# Designing a minibinder for an outer membrane beta-barrel protein

The target is an outer membrane protein beta-barrel domain-containing protein from Gammaproteobacteria.

Target sequence: MKNKTVKLTVCLLTFLAPIAQASDEVKHIPGFFIGTTHFDSETEFTFGVEYEYKFTQDWGAGVVFERTNDAHHGDGTAVALASLYYHPTKSIRLGVGYGEERIGGSHPHNEDLYRISSAYDFHIGDFGIAPTIAVDFIDDEEAIVVGLAITRPF

Starting binder: QEEEEEKKEEKFRKVLALLVELVKQFNEAAKENPDENPGVIFLKYEAEFILKVAELMPPENAEILKQFAQFLLALAEAIEEQEEQEQQQQ

This is the structural model for those sequences.
Amino acid sequence: MKNKTVKLTVCLLTFLAPIAQASDEVKHIPGFFIGTTHFDSETEFTFGVEYEYKFTQDWGAGVVFERTNDAHHGDGTAVALASLYYHPTKSIRLGVGYGEERIGGSHPHNEDLYRISSAYDFHIGDFGIAPTIAVDFIDDEEAIVVGLAITRPF
Amino acid sequence: QEEEEEKKEEKFRKVLALLVELVKQFNEAAKENPDENPGVIFLKYEAEFILKVAELMPPENAEILKQFAQFLLALAEAIEEQEEQEQQQQ
């Protein structure tokens, strides 16, 4: 756990260092997510916030925080992860992320989470609306998260 | 149980390998087709990648992934149709 966390932190810091020096095309992309998580034959409502910093036109790094309510007897789950993003075009975003899923209830606990995500961003004025799908690998199982991200790049 | 954990860790590694293959396929196709819209090229290969990922998933998860791949393909076709209309109007 500690070694994986340190490696991820070092990777993010390495990618961010050139940005601090100069970039005319650097963007901040905060956003909200609303959708569903499909897990163990159940579908539950998911919402969250996210933030990406594009340190080049093609690459960014960010964080995602999500909440899925009423999973299995109303315990609910929360996800927190960091992601590396690749943008082959201005509209397409692929991500590979790592973080944790926290399962609430009477006996709360954490699980490691790996995410692979895909989104297509429709640029509408100052906003983006992005159909998004992610595959979450959590311990021994997989979940599908699907929905819309609403972003405001600046 | 150890075999099941190895299979699931192998599944994530397989998906990462498919993602790397997607990027390689895109780069080759974009070089071979410099007159084509690179976004359209990428969407088609990305949809194929998602369909391959769906093959590794339980049926319910696979169906959701297949629907998203179909959305990407429909988007690619829509972009191509718009470009063909613009070229014909020149």

Every structure and every effect on binding described here is computed, not measured.

## Helices 1 and 2

The first design makes two binder mutations, K8→E and F42→H. K8 has no steady partner, while F42 rests against the target's P88, I92 and L94. Predicted affinity falls sharply, and the binder cannot be placed reliably. Histidine may be too polar for that patch, or the glutamate may be repelled by the target's acidic D140, E141 and E142.

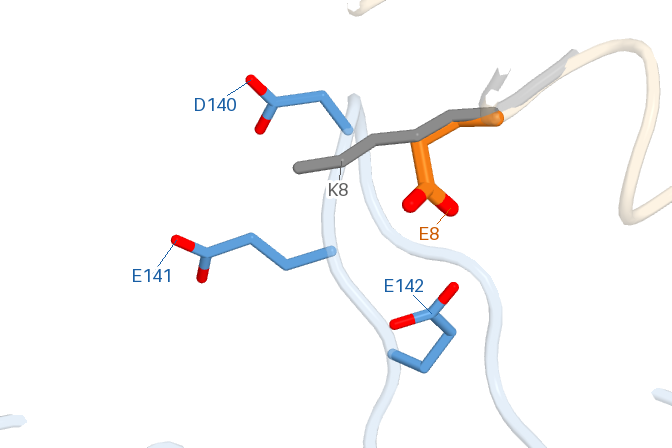
K8→E near the target's D140, E141 and E142, with the old side chain gray, the new one orange and target residues blue. Throughout, dashed lines are the polar contacts of just the one model drawn; a bond that most other predictions lack is treated as absent in the text.

The starting binder remains the reference, the best design so far, and next receives F42→P and E60→P. E60, in helix 3, hydrogen-bonds to the target's S41. Again predicted affinity drops steeply, leaving no trustworthy pose. Both side chains are lost, and proline, which lacks a backbone NH, could disturb either helix.

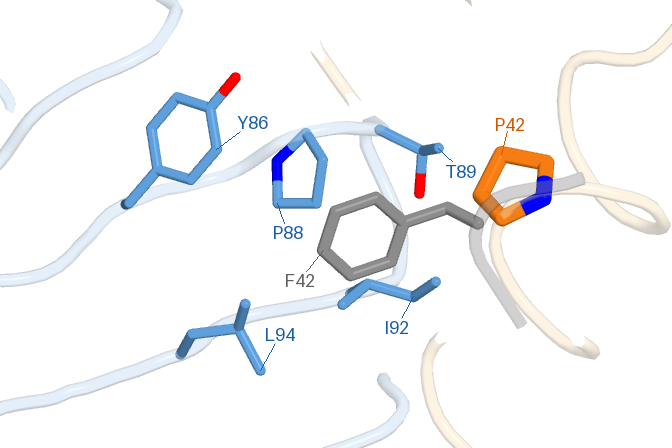
F42→P with the target's Y86, P88, T89, I92 and L94.

K11→Y alone replaces a lysine that lies against the target's F137 and forms a salt bridge with its E142. The result is a large fall in predicted affinity and an uncertain binding position. Tyrosine is uncharged and bulkier, so the lost salt bridge or a poor fit is the likely cause.

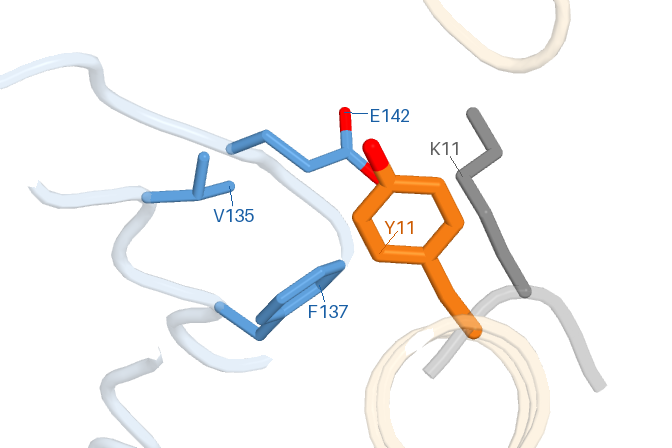
K11→Y, laid onto the reference pose, with the target's V135, F137 and E142.

E5→R and F42→L change a residue with no lasting contact and the ring beside the target's P88, I92 and L94. Predicted affinity is far lower, with no dependable pose. Leucine is still hydrophobic, so the patch may need a large, flat ring, although R5 could be responsible instead.

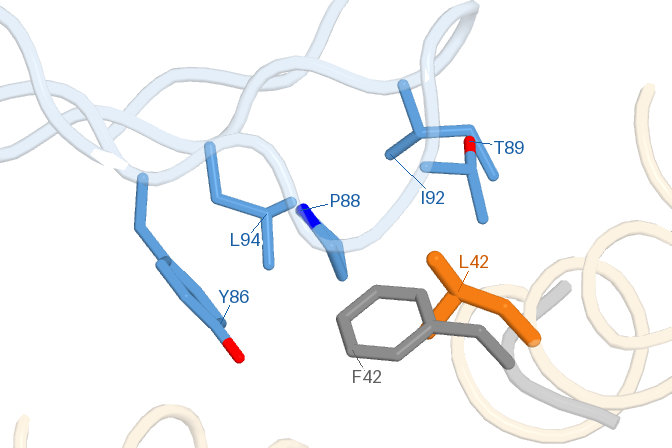
F42→L with the target's Y86, P88, T89, I92 and L94.

## Helix 3 and its neighbors

K8→F comes with L65→Q, which replaces a leucine touching the target's I133, V135 and I144. Predicted affinity falls a long way. The binder shifts: F8 reaches the target's Y114 and F137, but Q65 keeps only I144, and the binder's F12, F42 and F68 each lose a partner. A polar amide probably suits this greasy surface poorly, though F8 may also drive the shift.

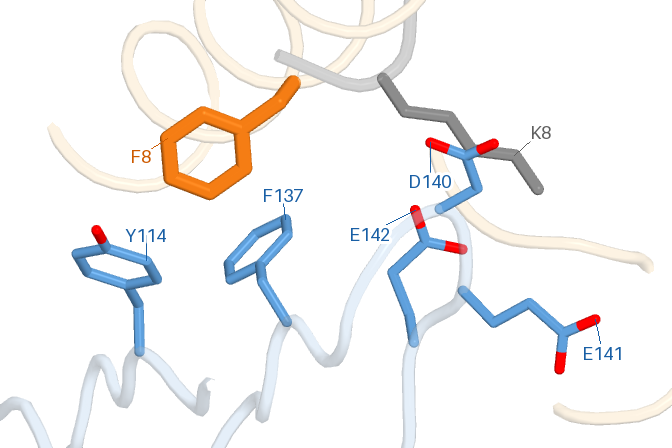
K8→F with the target's Y114, F137, D140, E141 and E142.

F71→G removes a ring that sits on the target's F122 and P131. Predicted affinity falls. Glycine makes no steady contact, and the binder's F68 also loses P131. Its K8 gains a salt bridge to the target's D139, apparently too little to offset the lost packing and glycine's tendency to loosen a helix.

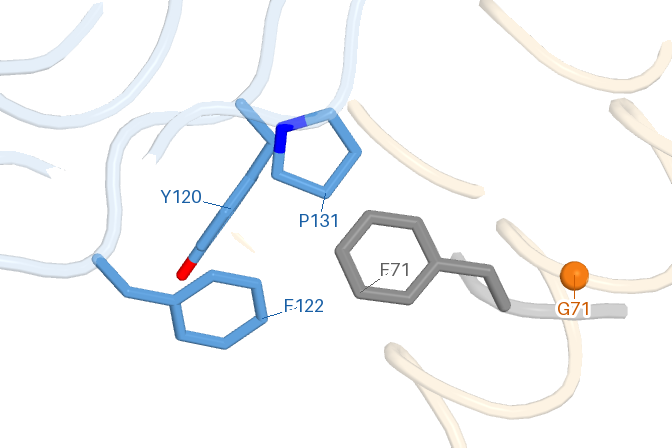
F71→G with the target's Y120, F122 and P131.

The next design pairs I64→V with F68→Y. I64 touches the target's H38 and I144, and F68 its P131, T132 and I133. Predicted affinity rises, and this becomes the reference. V64 keeps the same partners, while Y68 lies against I133 and V146. Elsewhere, the binder's K8 hydrogen-bonds to the target's D139 backbone, and L65 loses I133. The helix may seat better, but neither mutation can be credited alone.

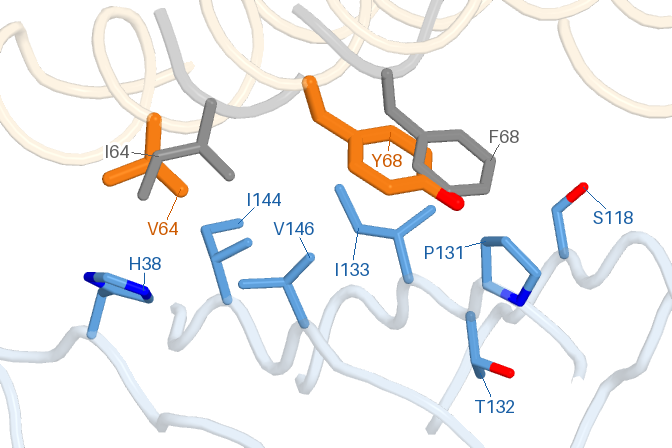
F68→Y and I64→V with the target's H38, S118, P131, T132, I133, I144 and V146.

On that background, L43→F alters a helix 2 residue that contacts the target's Y120. Up goes predicted affinity, and the mutation is carried forward. F43 meets both Y120 and F122, probably because its broader ring spans these aromatics better than leucine does. The binder's F42 now reaches Y120 too, and its Y68 hydrogen-bonds to the backbone of the target's T132.

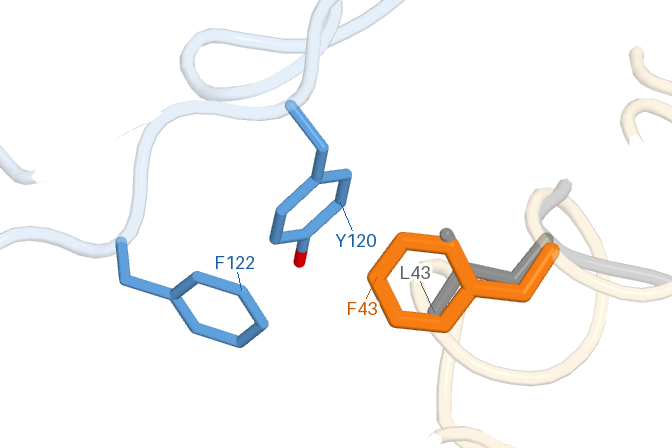
L43→F with the target's Y120 and F122.

K11→R and Y68→F modify the lysine paired with the target's E142 and the tyrosine bonded to its T132. Predicted affinity holds about level, so the reference stands. R11 keeps the salt bridge and adds hydrogen bonds to the target's backbone at D139 and E141. F68 loses its hydrogen bond but lies along P131, T132, I133 and V146. Both swaps may be neutral, or their effects may cancel.

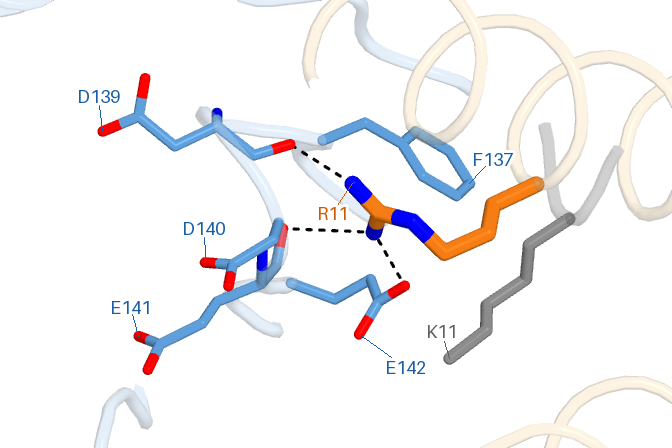
K11→R with the target's F137, D139, D140, E141 and E142.

## Around the target's T89, Y120 and S41

P38→E and K44→R change two helix 2 residues without steady target contacts. There is little change in predicted affinity. E38 hydrogen-bonds to the target's T89 and Y120, while R44 finds no partner. The new bonds may merely replace ones made with water.

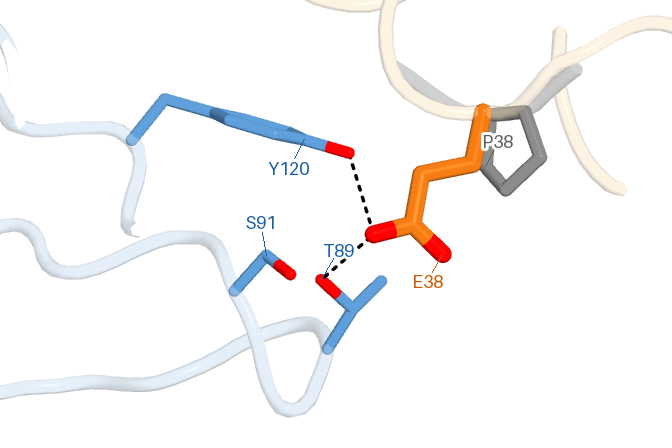
P38→E with the target's T89, S91 and Y120.

E60→D shortens the binder side chain bonded to the target's S41. Predicted affinity stays about the same. Aspartate keeps the hydrogen bond and also touches the target's H38, suggesting that either acid can serve here.

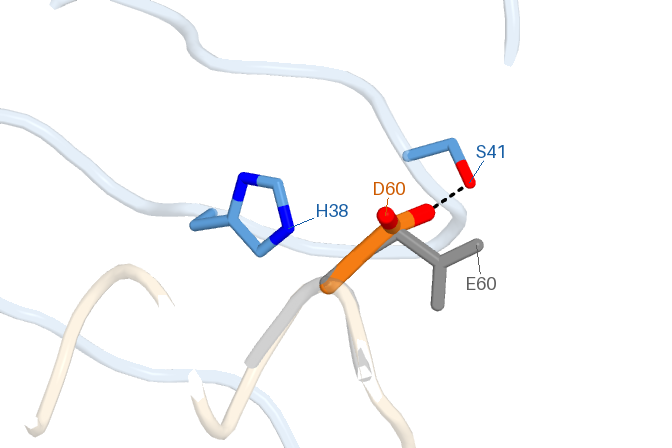
E60→D with the target's H38 and S41.

P38→E now appears alone, again replacing a proline with no regular partner. It leaves predicted affinity essentially unchanged. The bonds to the target's T89 and Y120 return, and the binder's I79 reaches the target's F122. Evidently R44 was not hiding a clear gain.

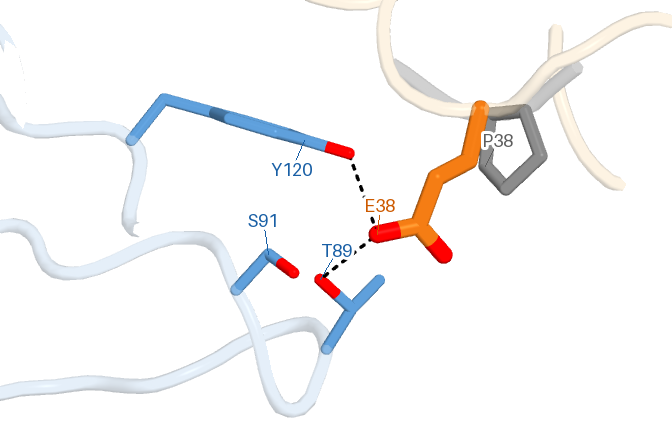
P38→E as a single mutation, with the target's T89, S91 and Y120.

L19→I and F42→E replace a leucine touching the target's L94 and the ring now set against its I92, L94 and Y120. Predicted affinity plunges. I19 meets the target's I116 instead, and E42 hydrogen-bonds to T89 and Y120 but leaves L94. The binder's K11, V15 and F26 also lose packing contacts. Putting a charge on a hydrophobic patch is a plausible cause, though I19 may contribute.

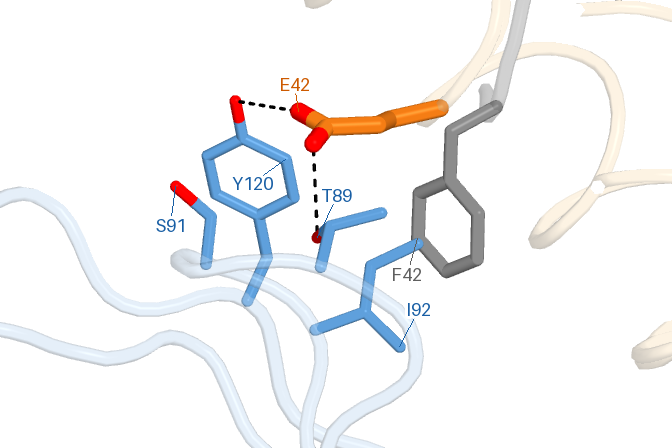
F42→E with the target's T89, S91, I92 and Y120, the old binder laid onto the new pose.

P38→E is next combined with G39→A. The proline has no steady contact, and the glycine only grazes the target's Y120. Predicted affinity hardly moves. E38 makes its familiar bonds and A39 rests against Y120, while the binder's F71 loses the target's P131. An added methyl group may bury too little surface to matter.

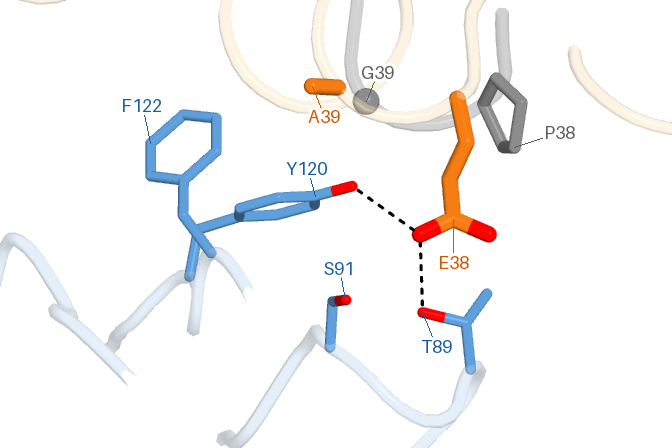
P38→E and G39→A with the target's T89, S91, Y120 and F122.

K24→P and G39→A change a helix 1 lysine with no stable partner and the same glycine near the target's Y120. Predicted affinity is comparable to the reference's. A39 again touches Y120, and P24 makes no steady contact. The contacts don't explain why this helix tolerates a proline.

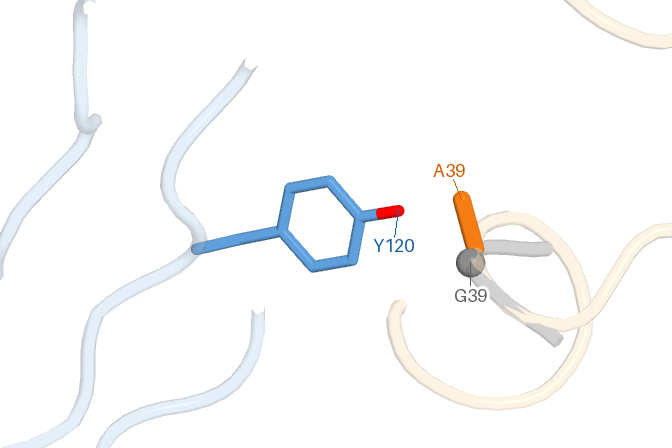
G39→A with the target's Y120.

## What the target wants

The best design carries L43→F, I64→V and F68→Y. Its modelled interface is confident, and its predicted affinity is far above that of the starting binder.

Final binder: QEEEEEKKEEKFRKVLALLVELVKQFNEAAKENPDENPGVIFFKYEAEFILKVAELMPPENAEVLKQYAQFLLALAEAIEEQEEQEQQQQ

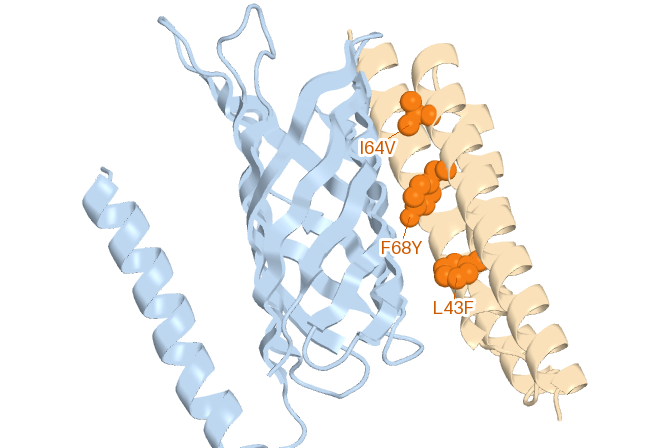
The final complex, with the target pale blue, the binder pale orange and side chains that differ from the start as orange spheres.

The predictions favor hydrophobic, often aromatic, side chains across the target's strands. Binder position 43 prefers phenylalanine to leucine against Y120 and F122, and position 71 prefers its ring to glycine near P131. Keep F42 over the target's I92, L94 and Y120, and L65 on its I144. Every design replacing either has much lower predicted affinity, although each also carries another mutation.

Binder V64 and Y68 are favored as a pair, facing the target's H38, I144, I133 and V146, and phenylalanine also serves at 68 alongside R11. The binder's F12 and V15, never varied, cover the target's I116 and F137.

Among the polar contacts, the predictions favor a positive side chain at binder position 11 for the target's E142, and accept either acid at 60 for its S41. Extra contacts from binder positions 38 and 39 bring no clear gain. Avoid giving up that salt bridge, stripping away interface rings, or trading hydrophobic packing for polar groups, even ones that form new hydrogen bonds.